Biochemist: The target is small ribosomal subunit protein uS7 from Buchnera aphidicola subsp. Baizongia pistaciae: MPRRRGIGHRKILSDPKFSSEMVAKLINIIMVDGKKSIAEEIVYQALTMLAKKIGKPELEVLELALENVRPTVEVKSRRVGGSTYQVPIEVRPVRRHALAMRWIVHSARKRIDKSMIIRLSNELSDAIENKGSAVKKREDVHRMAEANKAFAHYRW

The starting minibinder is: SAFERFKARVLARVAKFREQIKGFSPKEQRIFERIFSKAEELANEGKDENIPPIISFLAQALVLIEMVEKGEEYEGLVRMIASGLDDENLLDQ

The two are predicted to dock like this:
Amino acid sequence: MPRRRGIGHRKILSDPKFSSEMVAKLINIIMVDGKKSIAEEIVYQALTMLAKKIGKPELEVLELALENVRPTVEVKSRRVGGSTYQVPIEVRPVRRHALAMRWIVHSARKRIDKSMIIRLSNELSDAIENKGSAVKKREDVHRMAEANKAFAHYRW
Amino acid sequence: SAFERFKARVLARVAKFREQIKGFSPKEQRIFERIFSKAEELANEGKDENIPPIISFLAQALVLIEMVEKGEEYEGLVRMIASGLDDENLLDQ
Repeated sequence: MPRRRGIGHRKILSDPKFSSEMVAKLINIIMVDGKKSIAEEIVYQALTMLAKKIGKPELEVLELALENVRPTVEVKSRRVGGSTYQVPIEVRPVRRHALAMRWIVHSARKRIDKSMIIRLSNELSDAIENKGSAVKKREDVHRMAEANKAFAHYRW
Repeated sequence: SAFERFKARVLARVAKFREQIKGFSPKEQRIFERIFSKAEELANEGKDENIPPIISFLAQALVLIEMVEKGEEYEGLVRMIASGLDDENLLDQ
């Protein structure tokens, strides 16, 4: 069985339609079983559908949606004396983008709409309005981090 | 002390919430029992050298209770709490 080719490949190129690294990352997250052309079709059609609905260019509507999903803080597990607990940490910018896209895709997949194109478009549309399951995930992550931060300053 | 008052508050909230547990699915009952039993253990048996981990977990338990009582979706928070318990089987059904 051949090993994965491309270990020597340069960095991931932009997507062919929008020349955008963000769109390329979203396509890779959506891709199943290496079926990149199917993932490209889903993303491109969902963005076009959303852009028409919002009245803005595809890349702009994507950024608007991601803005409301990107976390600034999260919790990291730490081990103390055999116990594990959660410590609030600031999320690095690159990870913020990755988490937001991952949460959008995972949330879209759980929707009951007929096709992934519609699921993704509707999830992004909800995110622009600061609602939907991906935004809820960010809110939960932030609430967890803030709860742990609020008590970290007490010297009991 | 503030720490003792915090622990007492958590224990009271857990006790009140336990009156509602039988109204949840068997899966949810198991999850809540695992989380709140740990919270009670930490609140009753926690030592001063372990205060930050104890506070962290108790705060998470309070957030969970608040979300459930408000009718908010809580599966995401439960997943985060369960990962802190190193109990991956807690979420497998």

Structural biologist: Structures and outcomes alike are computed, with no lab measurement behind them.

Biochemist: If the binder changes from P to K at position 53, what do you anticipate?

Structural biologist: Essentially no difference in predicted binding. Like proline, lysine rests against target Y85 from helix 3, though the pose shifts. That contact seems to tolerate either side chain. P53 stays.

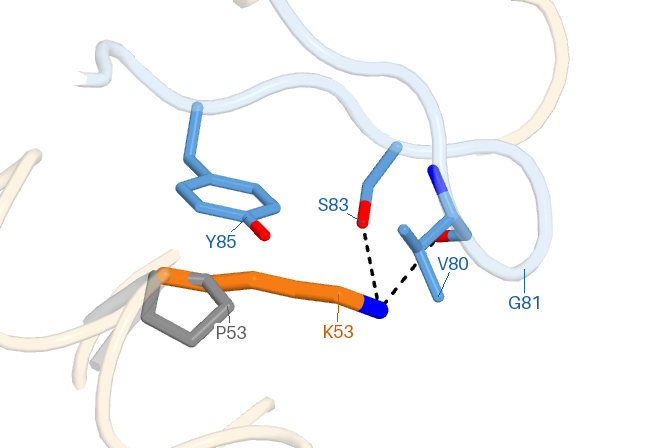
P to K at position 53 near target V80, S83 and Y85, with the old side chain gray, the new orange and target residues blue. In every panel, a dashed line is a polar contact in that particular model; the description keeps to bonds found in a majority of the models.

Biochemist: Is L to F at position 77 predicted to bind more strongly?

Structural biologist: Yes, far more strongly. Leucine, in helix 4, touches target M144; phenylalanine keeps that contact and reaches R143. The broad ring probably covers more nonpolar surface around the methionine. This becomes the best design so far.

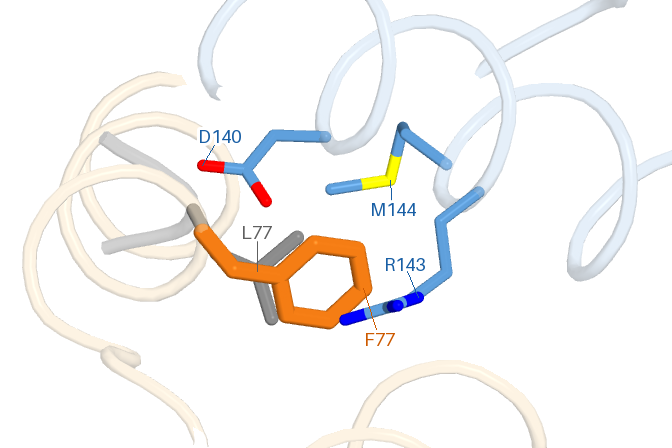
L to F at position 77, with target D140, R143 and M144.

Biochemist: How does M to D at position 80 affect complex formation?

Structural biologist: It is predicted to be strongly disfavoured. The helix 4 methionine lies against target D140, V141 and M144. Aspartate trades all that for a salt bridge with target K137, which likely cannot repay the lost hydrophobic packing. M80 stays.

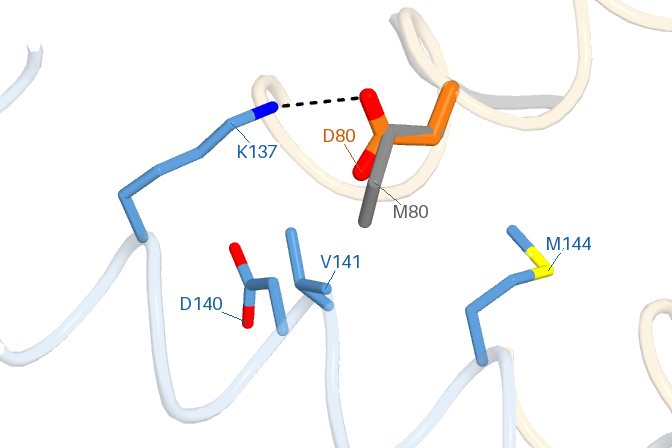
M to D at position 80, with target K137, D140, V141 and M144.

Biochemist: What would you expect from S to I at position 56 with V to E at position 63?

Structural biologist: A decline in predicted binding, so both are dropped. In helix 3, isoleucine still touches target Y85 but cannot make serine's hydrogen bond to N148. Glutamate keeps valine's contact with target R143, adding a salt bridge there and contact with A147. The lost hydrogen bond may matter, but the effects cannot be separated.

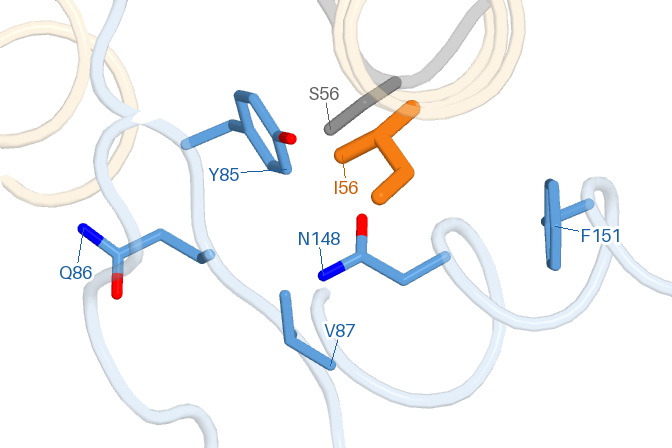
S to I at position 56, with target Y85, Q86 and N148.

Biochemist: Does I to M at position 51 with F to L at position 77 strengthen predicted binding?

Structural biologist: No, it appears far weaker. Methionine in helix 3 touches target W156, as isoleucine does. Leucine gives up target R143, and binder M80 loses target V141. Given the earlier comparison at 77, removing the ring is the likely cause, though M51 may contribute. Neither is kept.

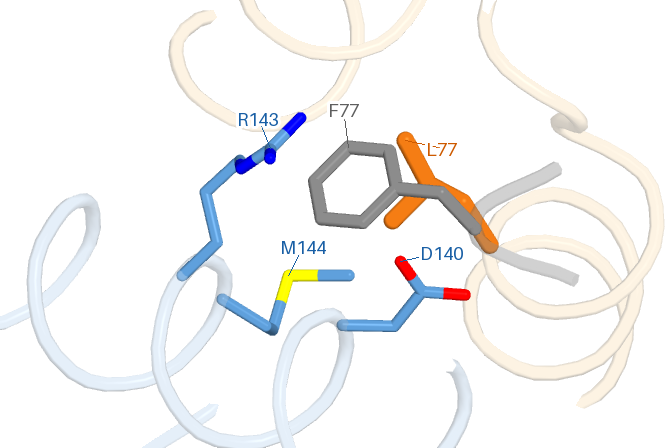
F to L at position 77, with target D140, R143 and M144.

Biochemist: What does S to N at position 56 do to complex formation?

Structural biologist: It is predicted to be favoured. Serine touches target Y85 and hydrogen-bonds to N148; asparagine rests against N148 and bonds to the backbone of target Q86. Its short amide plausibly suits that strand edge. Binder R9 also engages target W156, while binder I51 leaves it. This is now the best design so far.

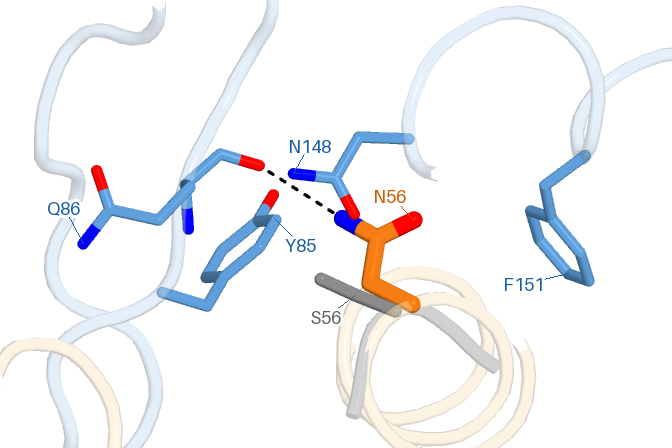
S to N at position 56, with target Y85, Q86 and N148.

Biochemist: What do you anticipate from E to S at position 73?

Structural biologist: Essentially unchanged predicted binding. This loop residue hydrogen-bonds to target K136 through its backbone, which serine does equally well. Elsewhere, binder R9 and N56 lose hydrogen bonds while helix 1 phenylalanines gain contacts, perhaps compensating. E73 stays.

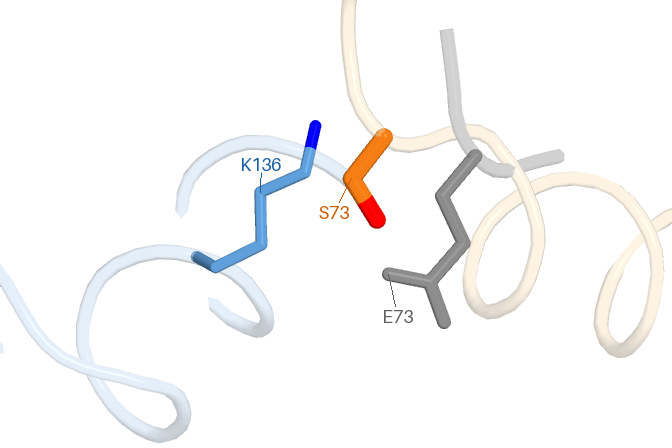
E to S at position 73, with target K136.

Biochemist: Is Q to M at position 60 predicted to bind more tightly?

Structural biologist: No, more weakly. Both helix 3 side chains touch target M144, but only glutamine hydrogen-bonds to N148. Binder N56 picks up a bond to N148, yet a polar tip at 60 still seems to suit this partly polar spot better. Q60 stays.

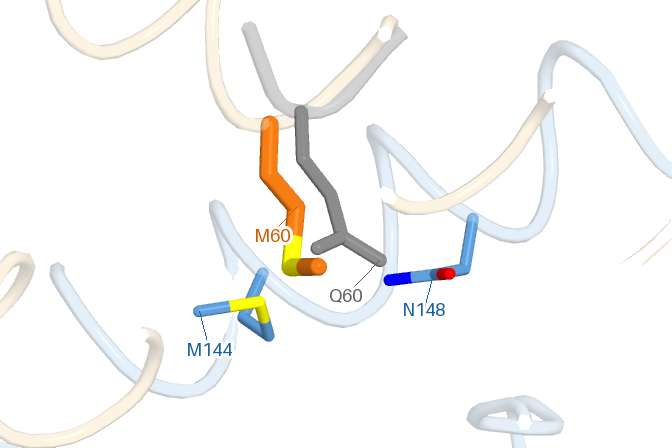
Q to M at position 60, with target M144 and N148.

Biochemist: How does the complex fare with E to M at position 72 and L to A at position 85?

Structural biologist: Its formation is predicted to be strongly disfavoured. The loop glutamate forms a salt bridge with target R143, which uncharged methionine only grazes. Binder L85, in helix 4, brushes target T84, while alanine makes no lasting contact. I suspect the lost charge pair, but shrinking the leucine could also loosen the binder's fold. Both are dropped.

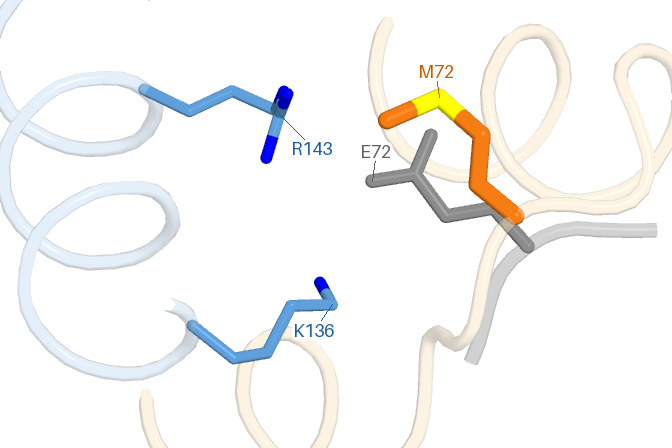
E to M at position 72, with target K136 and R143.

Biochemist: What would you expect from L to K at position 42?

Structural biologist: A decline in predicted binding. Leucine in helix 2 only skims target S83, and lysine has no consistent target contact. Binder R9 lets go of target W156, but other residues gain contacts, so the cause is unclear. L42 stays.

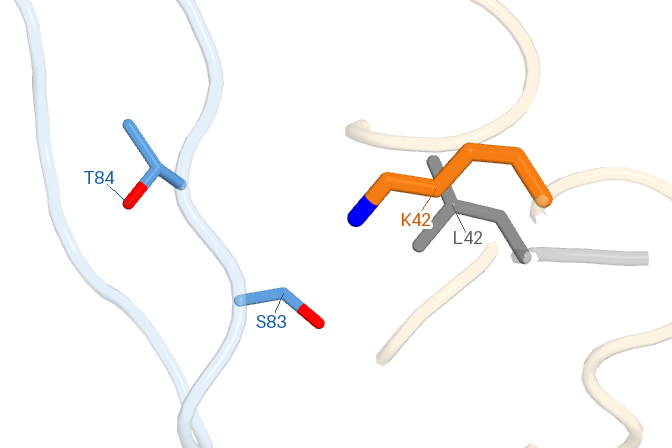
L to K at position 42 near target S83 and T84, with the old binder laid onto the new pose.

Biochemist: Does L to F at position 62 with I to F at position 81 improve predicted binding?

Structural biologist: Yes, it appears stronger. In helix 3, L62 has no stable target contact, whereas phenylalanine meets target F151. In helix 4, I81 grazes target M144, and its replacement only grazes M144 and Q86. Binder F17 and L58 also reach target F151, and binder V10 reaches W156.

Fuller packing around those rings may outweigh the loss of binder Q60's hydrogen bond and F77's contact with target R143. Neither change can be credited alone, and both enter the best design so far.

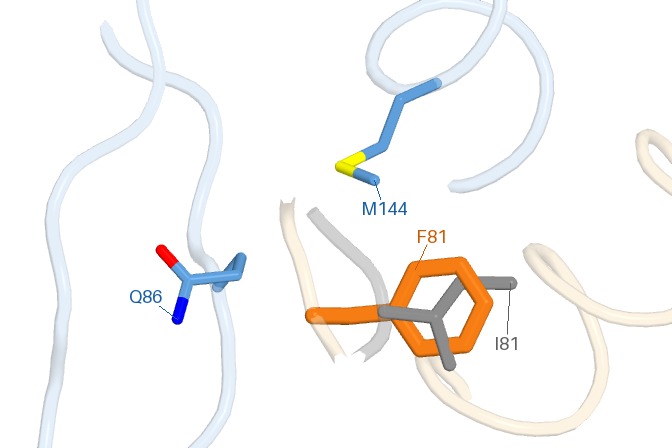
I to F at position 81, with target Q86 and M144.

Biochemist: How does R to L at position 9 affect complex formation?

Structural biologist: It is predicted to leave it about the same. From helix 1, arginine lies against target W156 and hydrogen-bonds to the backbones of R155 and W156. Leucine keeps only the packing, suggesting those bonds add little. R9 stays.

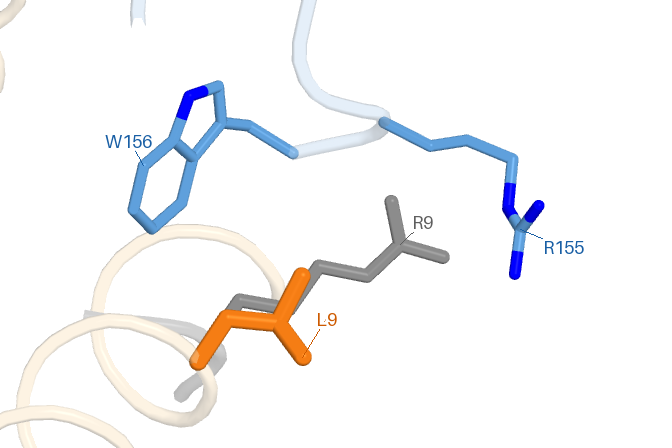
R to L at position 9, with target R155 and W156.

Biochemist: What do you anticipate from V to L at position 63?

Structural biologist: Essentially no difference in predicted binding. Leucine keeps valine's contact with target R143 and adds M144, but binder M67 and M80 lose those same partners, respectively. The extra bulk seems merely to redistribute packing. V63 stays.

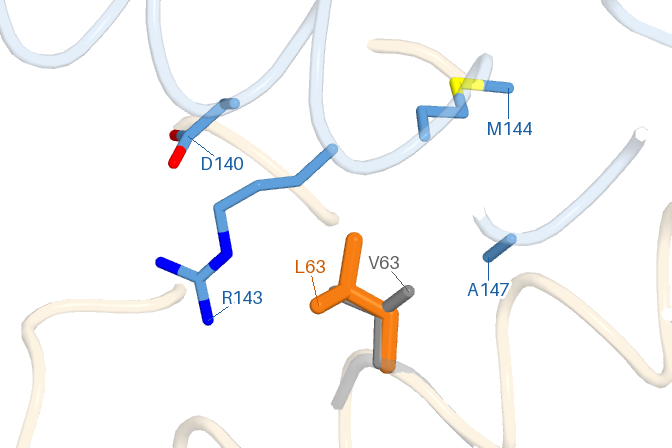
V to L at position 63, with target R143 and M144.

Biochemist: Is A to M at position 59 predicted to bind more strongly?

Structural biologist: No, more weakly. Alanine in helix 3 nestles against target A147, N148 and F151. Methionine loses N148, while binder V10 and F17 part from target W156 and F151. The longer side chain probably crowds a close fit. A59 stays.

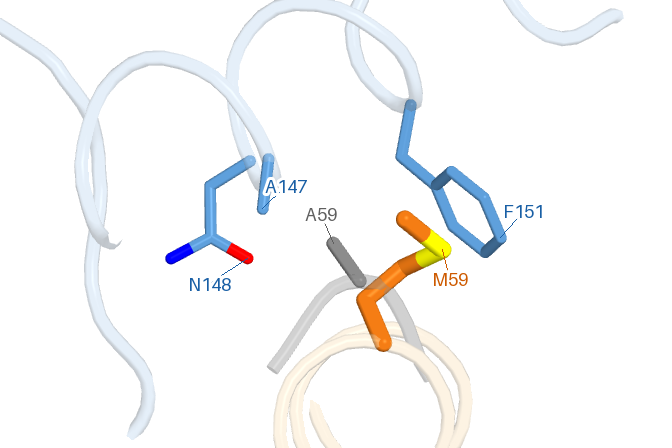
A to M at position 59, with target A147, N148 and F151.

Biochemist: How does the complex fare with N to Q at position 56 and M to W at position 67?

Structural biologist: Its formation is predicted to be strongly disfavoured. Glutamine keeps asparagine's contacts, including the bond to target Q86's backbone, and tryptophan in helix 3 touches target R143 as methionine does. However, binder E72 loses its salt bridge to target K136, and binder I55 loses target W156. Added bulk at either position may disturb the fit. Neither is kept.

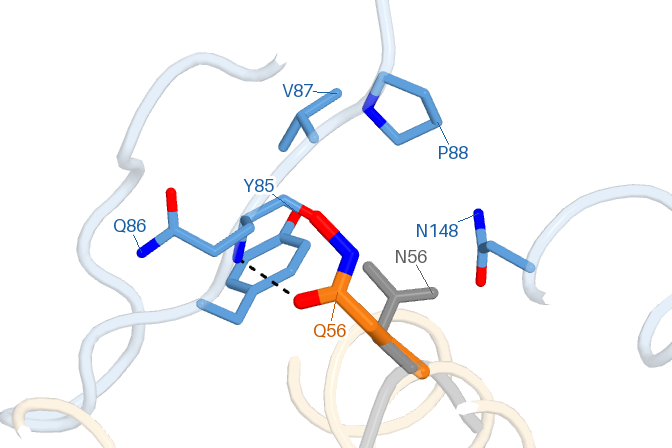
N to Q at position 56, with target Y85, Q86 and N148.

Biochemist: Which design comes out best overall?

Structural biologist: The one carrying N56, F62, F77 and F81. It is predicted to bind far better than the start, with a confidently modelled interface: SAFERFKARVLARVAKFREQIKGFSPKEQRIFERIFSKAEELANEGKDENIPPIINFLAQAFVLIEMVEKGEEYEGFVRMFASGLDDENLLDQ

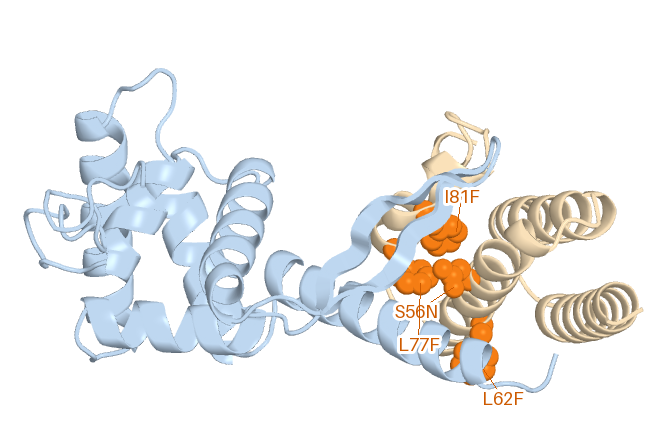
The final complex, with the target pale blue, the binder pale orange and side chains that differ from the start as orange spheres.

Biochemist: What does this target want from a binder?

Structural biologist: The predictions favour hydrophobic cover on two patches. Around target D140, V141 and M144, they prefer phenylalanine at binder position 77 and methionine at 80. Target F151 and W156 are covered by binder F6, V10, F17, I55, L58 and F62, though F62's benefit is seen only together with F81.

Between those patches, they favour a small alanine at binder 59, asparagine at 56 facing the target's Q86 backbone, and glutamine at 60 near target M144 and N148. Glutamate at binder 72, paired with target K136 and R143, looks worth keeping. Binder positions 9, 53, 63 and 73 each tolerate at least one alternative.

They argue against aspartate at binder 80, lysine at 42, methionine at 59 or 60, and leucine at 77. Isoleucine or glutamine at 56 and tryptophan at 67 are suspect, but appear only in paired changes. A new salt bridge or extra contact does not by itself mean better predicted binding.